Scientist: The target is a TrpR-like protein, YerC/YecD, from Eubacteriales, and the binder is an antibody Fv. Which sequences do we start from?

Colleague: These two, with residues numbered sequentially along each chain.

Target: MTKQPDERKALLFSAVLSLKTPEECENFFCDLCTKTELREMTKRLWAAKLILEGKKYSEIVEETGLSTATITRVNGSLRDGSEGYMTVLSRILKNTEEGK

Starting Fv, heavy and light: VH: DVQLQESGPSLVKPSQTLSLTCSVTGDSVSDGEWSWIRKFPGNRLEYMGYVGAEGDTHYNPSLKSRISITRDTSKNQYYLDLNSVTTEDTATYYCANQFLRYWGQGTLVTVSA VL: DIVLTQSPATLSVTPGNSVSLSCRASQSRNGNLHWYQQKSHESPRLLIKAVNLRSSGIPSRFSGSGSGTDFTLSINSVETEDFGMYFCQQELKGRITFGGGTKLEIK

Predicted complex (target, then binder):
């Protein structure tokens, strides 16, 4: 990876960290992503939440429409990845009971 | 709900292979990750490893020369083989699912001459 | 490997009082810190996942908190059914380790 891709990542991350409201998030991601890209991202995050909550893969397929191969990749990221899902989900699900 | 149950011998002689079975109901061993954990006398827990959805395995490095975790999806079971046991392998062995949410009842295995 | 140090090793409490159990990690953790209860002659039971997410059916008197290297399991108004062992557990890049445990016993 060249220095230029690192600078592009830095700009993207700064942009994401600057968002203040759900409306700003929606506007930014709708400009940045195709509808399909955004839909797939939301499904993967939801699947990560459901895996963390202990749902069966069959239940996750039913709720998200994702393939079992995709769910396995999301699980791999939860278990063995960069801890991105775990970090964010622990912050936003703070002190809730699973499934609420 | 998911239920797990360990089975196998309670007594194994040194240098033999410890072999245990985990029978799973309520979920498929084809999906997610299926683990073995042991508890030594004195309440120390040690994670041993898992077999995953694609048949991939991940083992505790301290055991990786001796451990094998396999599965039989047609029986909905997975297995622990621990080779060349010593008395230091005496422990209660548990099987558990993804994120160790559901555990079996545990089976005490004593390694003794 | 990440070492998890639990303190105290034993905690004596009168039912009705509140307690906090400490788990300290040798490195910072990002949400991969979990808590288990084990009563005599029972399997471990998942209480708290991802620092502060209560597992299904766990009473609200159990809560988790912490960040960085310091994590706490709190039990508000301990009940007689709560006595037993408590373990923290972490995972980093496939390496899972447990703390040494805290025994909660009746005073």
């Amino acid at each position: 990876m060249t220095k230029q891709p690192d600078e592009r990542k830095a700009l993207l991350f700064s942009a994401v960290l600057s968002l203040k409201t759900p409306e700003e998030c929606e506007n930014f991601f709708c400009d940045l992503c195709t509808k399909t890209e955004l839909r797939e991202m939301t499904k993967r995050l939801w699947a990560a939440k459901l895996i963390l909550e202990g749902k069966k893969y069959s239940e996750i397929v039913e709720e998200t429409g994702l393939s079992t191969a995709t769910i396995t990749r999301v699980n791999g990221s939860l278990r063995d990845g960069s801890e991105g899902y775990m970090t964010v989900l622990s912050r936003i699900l703070k002190n809730t009971e699973e499934g609420k | 709900d998911v239920q797990l149950q360990e089975s196998g011998p309670s007594l194994v002689k040194p240098s033999q292979t410890l072999s245990l079975t985990c029978s799973v109901t309520g979920d498929s061993v084809s999906d997610g990750e299926w683990s073995w954990i042991r508890k030594f006398p004195g309440n120390r827990l040690e994670y041993m490893g898992y077999v995953g959805a694609e048949g991939d395995t991940h083992y505790n490095p301290s055991l990786k020369s001796r451990i094998s975790i396999t599965r039989d999806t047609s029986k909905n079971q997975y297995y622990l083989d621990l080779n060349s046991v010593t008395t230091e392998d005496t422990a209660t062995y548990y099987c558990a699912n993804q994120f160790l949410r559901y555990w079996g009842q545990g089976t005490l295995v004593t390694v003794s001459a | 490997d990440i070492v998890l140090t639990q303190s105290p090793a034993t905690l004596s409490v009168t039912p009705g009082n509140s307690v906090s159990l400490s788990c300290r990690a040798s490195q910072s953790r990002n949400g991969n810190l979990h808590w288990y209860q084990q009563k005599s002659h029972e399997s471990p039971r998942l209480l708290i996942k991802a620092v502060n997410l209560r597992s299904s059916g766990i009473p609200s008197r159990f809560s988790g908190s912490g960040s960085g290297t310091d994590f706490t399991l709190s039990i508000n108004s301990v009940e007689t059914e709560d006595f037993g062992m408590y373990f923290c557990q972490q995972e980093l890049k496939g390496r899972i380790t447990f703390g040494g445990g805290t025994k909660l016993e009746i005073k």

Scientist: What does the site look like?

Colleague: It combines helices and loops on the target. Ile51, Leu52, Tyr57 and Met86 offer greasy or aromatic surface. Lys56, Arg79 and Lys94 bring positive charge, while Glu53, Glu83, Glu97 and Glu98 bring negative charge. In the starting model, the heavy chain covers Lys56, Tyr57, Asn75 and Arg79, and the light chain covers Leu52, Glu83 and the loop from Leu93 to Glu98.

Scientist: How are changes judged?

Colleague: Structures and outcomes alike are computed, not measured: each change's effect is inferred from how a structure prediction model rates the interface. Each mutant is compared with the reference, the best design so far.

Scientist: Take light Asn32→Phe in CDR-L1 with light Leu53→Trp in CDR-L2. How does that mutant do?

Colleague: It is predicted to bind far worse, so the starting design remains the reference. Asn32 had packed on target Met86, and Leu53 on target Leu52, Leu93, Thr96 and Glu98. Neither replacement settles into a dependable position. Both are much bulkier, so crowding is a plausible cause, but the pair can't be separated.

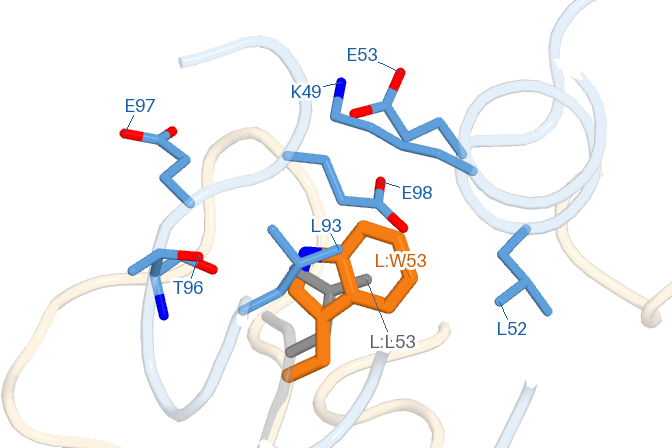
Light Leu53→Trp near target Leu52, Leu93 and Thr96, with the old side chain gray, the new one orange and target residues blue. The close-ups each come from a single predicted structure, whose polar contacts are dashed; the discussion ignores those that don't recur across predictions.

Scientist: Next, heavy Ser35→Gln in CDR-H1 and light Ser56→Asn in CDR-L2?

Colleague: This mutant ranks lower, and neither change is kept. Gln35 gains a hydrogen bond to target Arg79, which Ser35 only grazed, and residue 56 keeps its backbone hydrogen bond to target Glu98. Elsewhere, heavy Glu54 comes off target Thr72 and light Ala50 off target Leu52. Those modest losses don't clearly explain the drop.

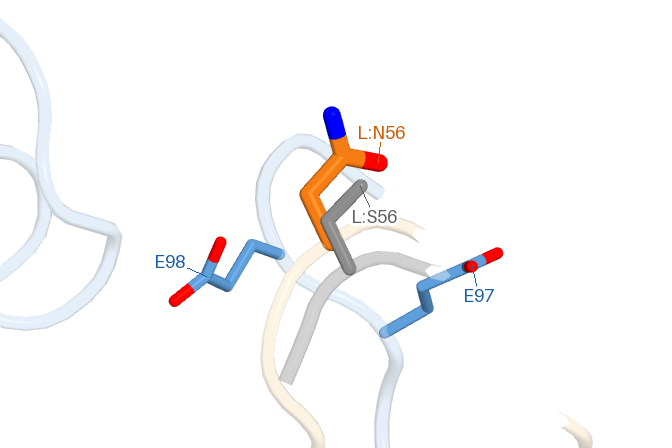
Light Ser56→Asn beside target Glu97 and Glu98.

Scientist: What about heavy Gly32→Leu in CDR-H1, paired with light Leu53→Met?

Colleague: The prediction puts it behind the reference, which stands. Leu32 packs on target Tyr57, where glycine made only slight contact. Met53, however, keeps target Leu93 and gives up Leu52, Thr96 and Glu98. Heavy Phe99 also leaves target Met86. The lost packing may outweigh the gain at Tyr57, though neither change was tested alone.

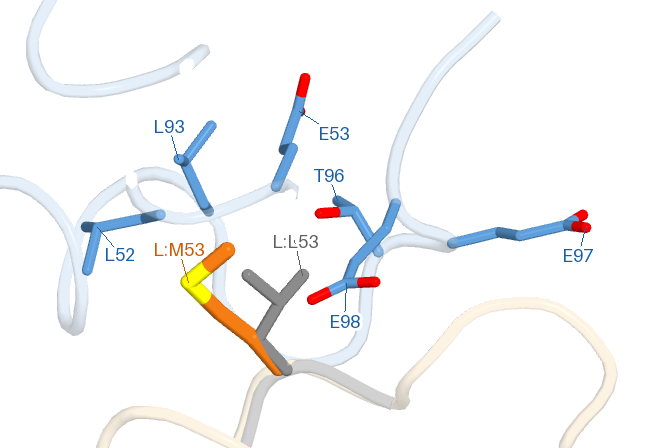
Light Leu53→Met near target Leu52, Leu93, Thr96 and Glu98.

Scientist: And light Ser55→Tyr in CDR-L2 with light Glu91→Tyr in CDR-L3?

Colleague: Binding is predicted to weaken, so both are dropped. Glu91 had paired its negative charge with target Arg79; Tyr91 only brushes that arginine. Tyr55 finds little to hold either. Heavy Gln98 gains contact with target Tyr57, and heavy Arg101 with the backbone of target Gly54, yet the mutant still falls short. Losing the charge pair is a likely contributor.

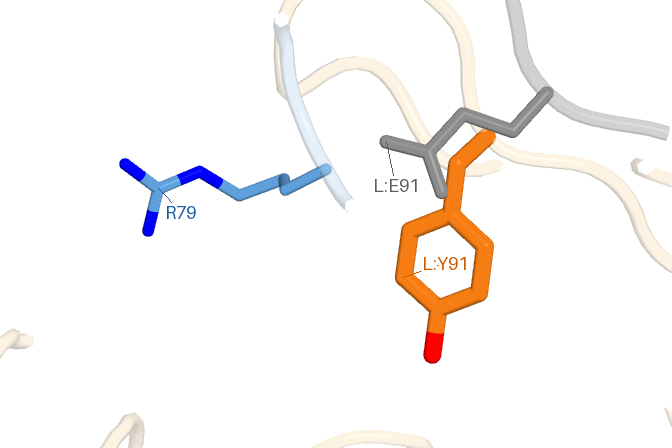
Light Glu91→Tyr facing target Arg79.

Scientist: Now two acids in CDR-H1: heavy Asp31→Glu and heavy Glu33→Asp?

Colleague: This one is predicted to bind better, and both changes carry forward in a new reference. Glu31 still packs on target Tyr57, and Asp33 still holds target Asn75 and pairs with Arg79. Contacts at the changed positions therefore don't explain the gain. Elsewhere, heavy Phe99 moves from target Met86 to Arg79, heavy Arg101 packs on Glu53, and light Lys93 bonds to the backbone of Gly81. Heavy Tyr47 loses its bond to Arg79.

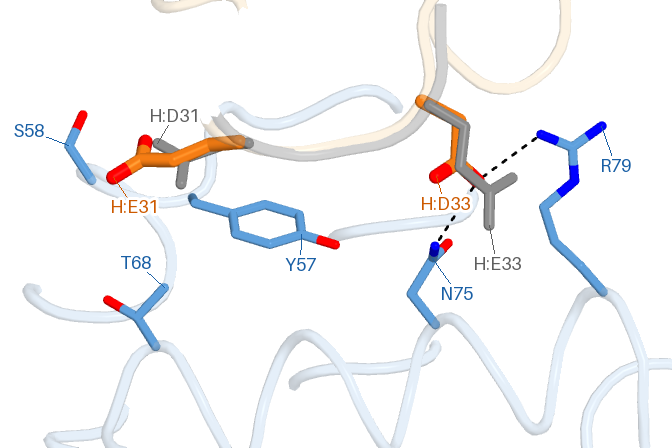
Heavy Asp31→Glu and Glu33→Asp near target Tyr57, Asn75 and Arg79.

Scientist: From there, heavy Asp33→Ser with light Asn52→Asp in CDR-L2?

Colleague: The predicted loss is large, and the reference is unchanged. Asp33 had its charge pair with target Arg79 and a hydrogen bond to Asn75. Asn52 bonded to the backbone of target Ser90 and lay along Lys94 and Asn95. In the mutant, neither new residue has a reliable placement. Serine has no charge to offer Arg79, which may be part of the trouble, but Asp52 could share the blame.

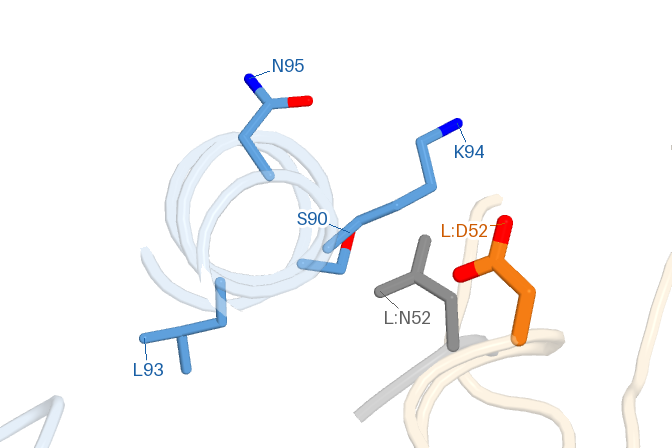
Light Asn52→Asp near target Ser90, Lys94 and Asn95.

Scientist: Does CDR-L3 accept light Lys93→Asn and light Gly94→Pro?

Colleague: Not according to the prediction: the mutant ranks lower and is set aside. Lys93 had reached the backbone of target Gly81, while Asn93 merely skims Asp80. Gly94 had shared a backbone-to-backbone hydrogen bond with target Arg79, and Pro94 has no lasting contact. Asparagine is shorter than lysine, which probably costs it the reach to Gly81. The two effects remain tangled.

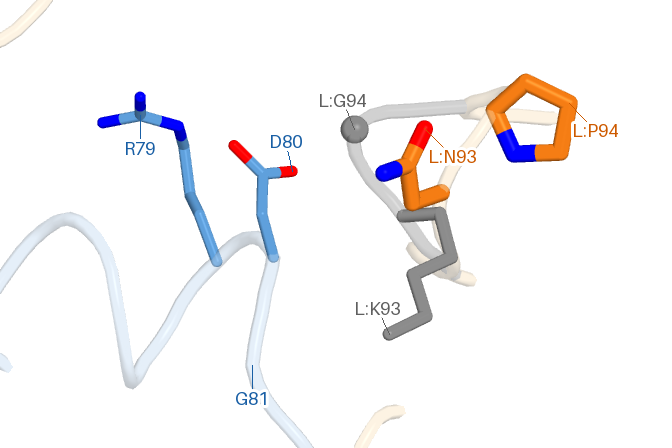
Light Lys93→Asn and Gly94→Pro near target Arg79, Asp80 and Gly81.

Scientist: Consider heavy Gln98→Phe in CDR-H3, on its own.

Colleague: It comes out behind in the prediction, so Gln98 stays. The glutamine had a hydrogen bond to target Asn75. Phe98 instead packs on Ile51, Asn75 and Arg79, while neighbouring heavy Phe99 loses its packing on Arg79. My inference is that, in this setting, the added aromatic surface doesn't repay the lost polar contact.

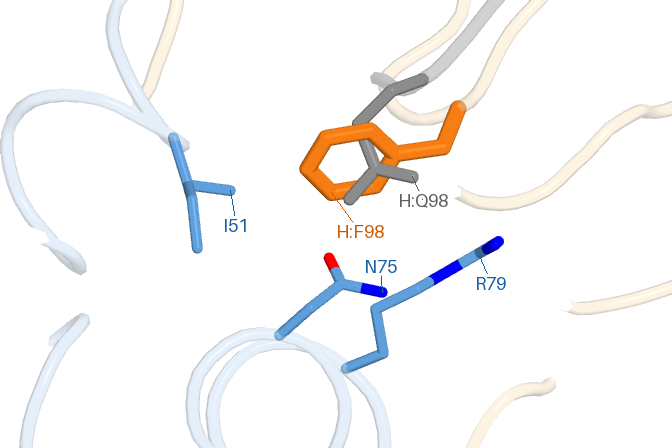
Heavy Gln98→Phe near target Ile51, Asn75 and Arg79.

Scientist: Heavy Asp33→Ala, together with light Ser55→Asn?

Colleague: Predicted binding is weaker, and the reference holds. Ala33 still rests on target Arg79 but loses the charge pair and the hydrogen bond to Asn75. Asn55 has no stable contact, and Ser55 had little to begin with. Heavy Arg101 also loses its salt bridge with target Glu98. An uncharged alanine can't answer Arg79's charge, a likely part of the cost, though Asn55 came along too.

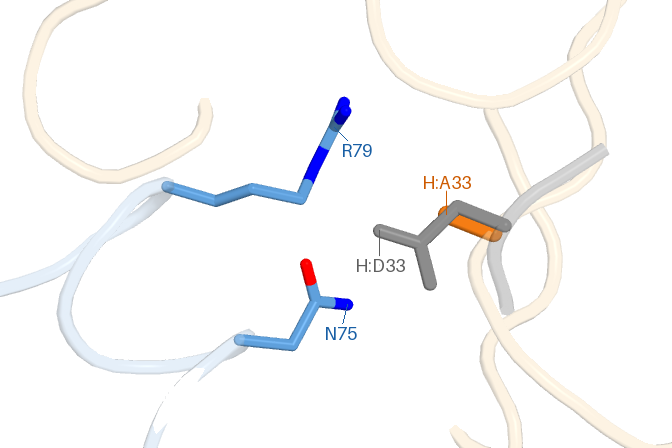
Heavy Asp33→Ala near target Asn75 and Arg79.

Scientist: What if heavy Glu54→Gly, in CDR-H2, is the only change?

Colleague: The prediction barely distinguishes it from the reference, which keeps Glu54. Packing on target Thr72 disappears, and glycine puts nothing in its place. Light Leu53 picks up contact with target Glu97. The Thr72 contact seems to contribute little.

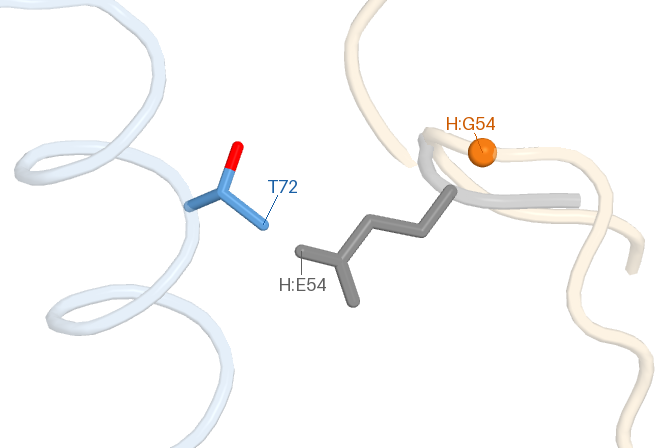
Heavy Glu54→Gly near target Thr72.

Scientist: Another single change: heavy Asp27→Lys in CDR-H1?

Colleague: This mutant is predicted to bind more weakly, so Asp27 remains. The aspartate packed on target Lys56; Lys27 only grazes Gly54 and Lys55. Heavy Glu31 gains a bond to the backbone of target Tyr57, but that isn't enough. Putting a positive charge beside target lysines probably causes repulsion.

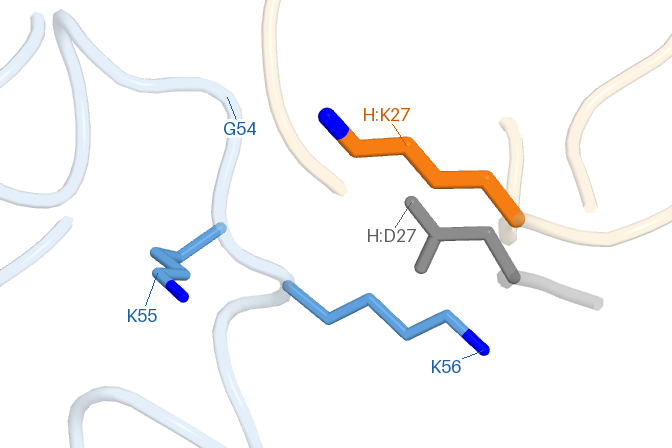
Heavy Asp27→Lys near target Gly54, Lys55 and Lys56.

Scientist: How about heavy Gln98→Leu with light Leu92→His in CDR-L3?

Colleague: It ranks below the reference, and neither change survives. Leu98 gives up the hydrogen bond to target Asn75 and makes only light contact there and with Ile51. His92 does gain a hydrogen bond to target Glu83, but light Lys93 loses the Gly81 backbone. Leucine's nonpolar side chain can't replace the bond to Asn75, which may account for some of the deficit.

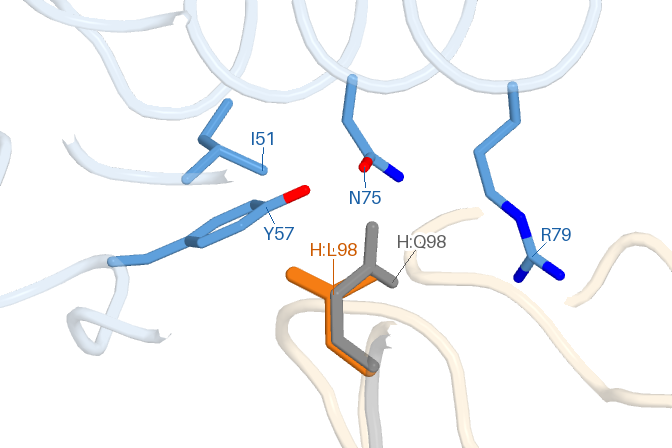
Heavy Gln98→Leu near target Ile51, Asn75 and Arg79.

Scientist: Then heavy Arg101→Met in CDR-H3 and light Leu53→Gln?

Colleague: The mutant is predicted to bind worse, leaving the reference as it was. Arg101 had bonded to the backbone of target Leu52 and Glu53 and formed a salt bridge with Glu98. Met101 keeps only packing on Glu53 and Gly54. Gln53 bonds to the backbone of target Leu93 but no longer packs on Leu52, Thr96 or Glu98. Methionine is a poor substitute for arginine's polar contacts, though Gln53 may also contribute.

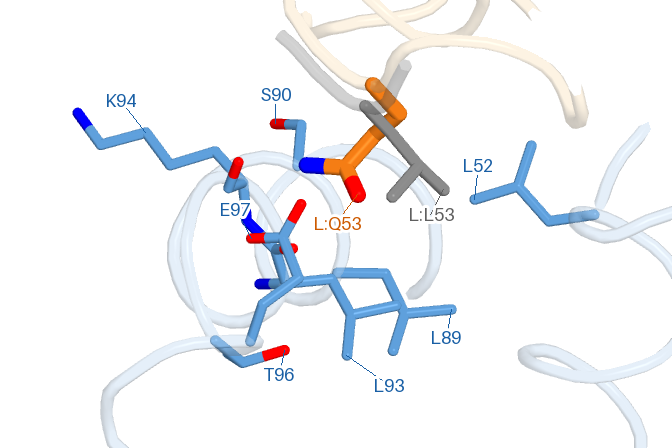
Light Leu53→Gln near target Leu52, Leu93 and Thr96.

Scientist: Heavy Gly32→Trp, alongside light Ser56→Asp?

Colleague: Predicted binding drops, so both are discarded. Trp32 packs broadly on target Gly54, Lys55 and Lys56, and heavy Asp27 now forms a salt bridge with Lys56. In exchange, heavy Gly26 loses its backbone bond to Lys56, and heavy Glu31 slips off Tyr57. Asp56 has no steady contact. Tryptophan's bulk may be displacing its neighbours, but the pair leaves that uncertain.

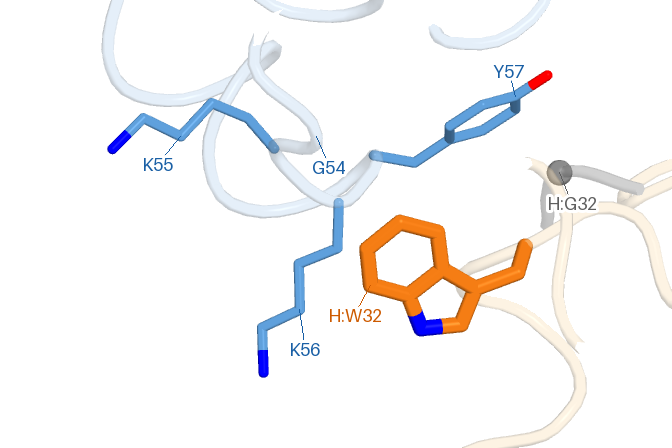
Heavy Gly32→Trp near target Gly54, Lys55, Lys56 and Tyr57.

Scientist: Back to CDR-H3, with heavy Gln98→Phe and heavy Arg101→His together?

Colleague: Together they are predicted to strengthen binding, and both join the reference. Phe98 packs on target Arg79 in place of the bond to Asn75. His101 gives up the Glu98 salt bridge but still bonds to the backbone of Leu52 and now Gly54. Heavy Tyr50 gains a bond to Arg79, and heavy Tyr102 one to the Gly54 backbone. Phe98 alone ranked lower, so it seems to depend on its partner; His101 alone is untested. Histidine is smaller than arginine yet still polar, which may suit this spot.

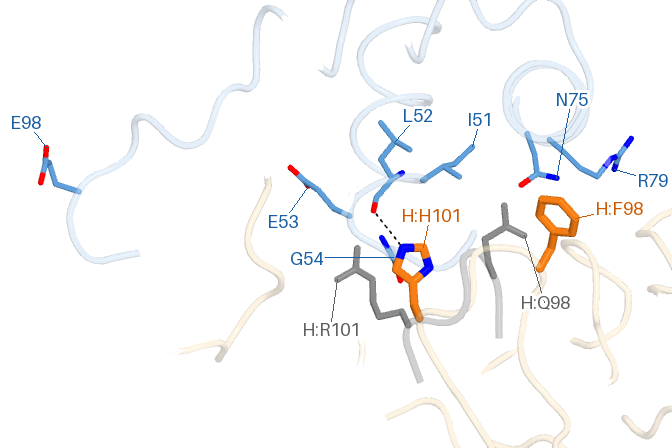
Heavy Gln98→Phe and Arg101→His near target Leu52, Gly54, Asn75 and Arg79.

Scientist: Finally, light Asn52→His by itself?

Colleague: It moves ahead of the reference in the prediction and is kept. Asn52 was making only faint contact with target Ser90, Lys94 and Asn95. His52 bonds to the backbone of Ser90 through its side chain and to Asn95 through its own backbone. Light Ala50 adds a backbone bond to Ser90. The larger, still polar side chain probably fills this spot better.

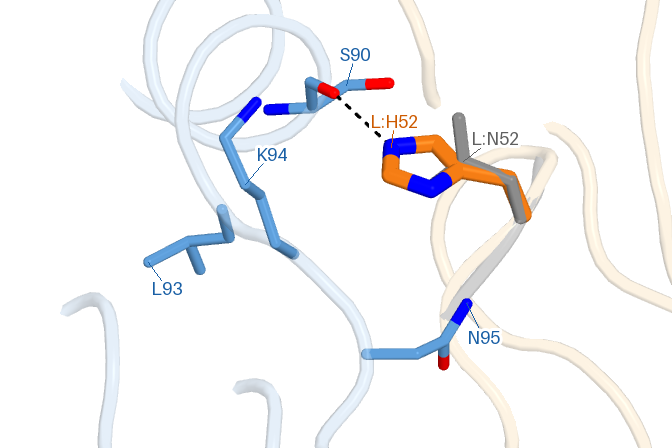
Light Asn52→His near target Ser90, Lys94 and Asn95.

Scientist: So which design ends up best?

Colleague: That last mutant, predicted to bind far better than the starting design. It carries heavy Asp31→Glu, Glu33→Asp, Gln98→Phe and Arg101→His, plus light Asn52→His.

Final Fv, heavy and light: VH: DVQLQESGPSLVKPSQTLSLTCSVTGDSVSEGDWSWIRKFPGNRLEYMGYVGAEGDTHYNPSLKSRISITRDTSKNQYYLDLNSVTTEDTATYYCANFFLHYWGQGTLVTVSA VL: DIVLTQSPATLSVTPGNSVSLSCRASQSRNGNLHWYQQKSHESPRLLIKAVHLRSSGIPSRFSGSGSGTDFTLSINSVETEDFGMYFCQQELKGRITFGGGTKLEIK

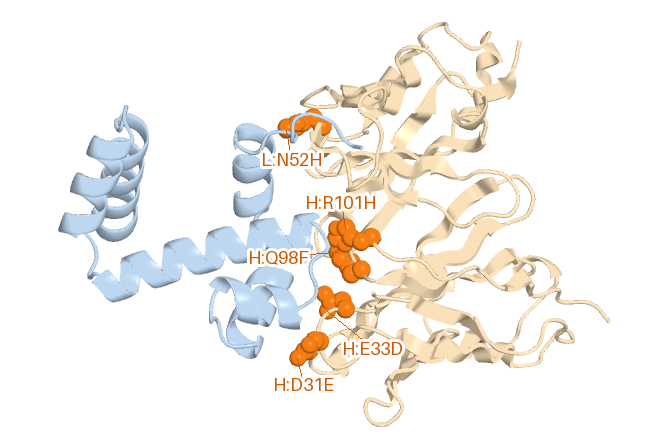
The whole final complex, target pale blue and binder pale orange, with side chains that differ from the start as orange spheres.

Scientist: What does this target want from a binder?

Colleague: The predictions favor an acid at heavy 33, facing target Arg79 and Asn75; serine and alanine there both fell behind, though each had a companion change. They also favor an acid at heavy 27 beside Lys56, where lysine alone did worse.

In CDR-H3, they favor phenylalanine at 98 combined with a compact polar histidine at 101, rather than phenylalanine alone. On the light chain, histidine at 52 suits the Ser90 to Asn95 stretch, and that change was tested singly.

Scientist: And what should be avoided?

Colleague: Swapping light Leu53 looks risky: tryptophan, methionine and glutamine all appeared in losing pairs. So did leucine and tryptophan at heavy Gly32, and the replacements at light Lys93 and Gly94, so keeping the originals is the safer reading. Heavy 54 looks tolerant. Above all, a new contact doesn't guarantee a better prediction: several losing mutants gained one while losing others. Whether any of these designs really binds is still unknown.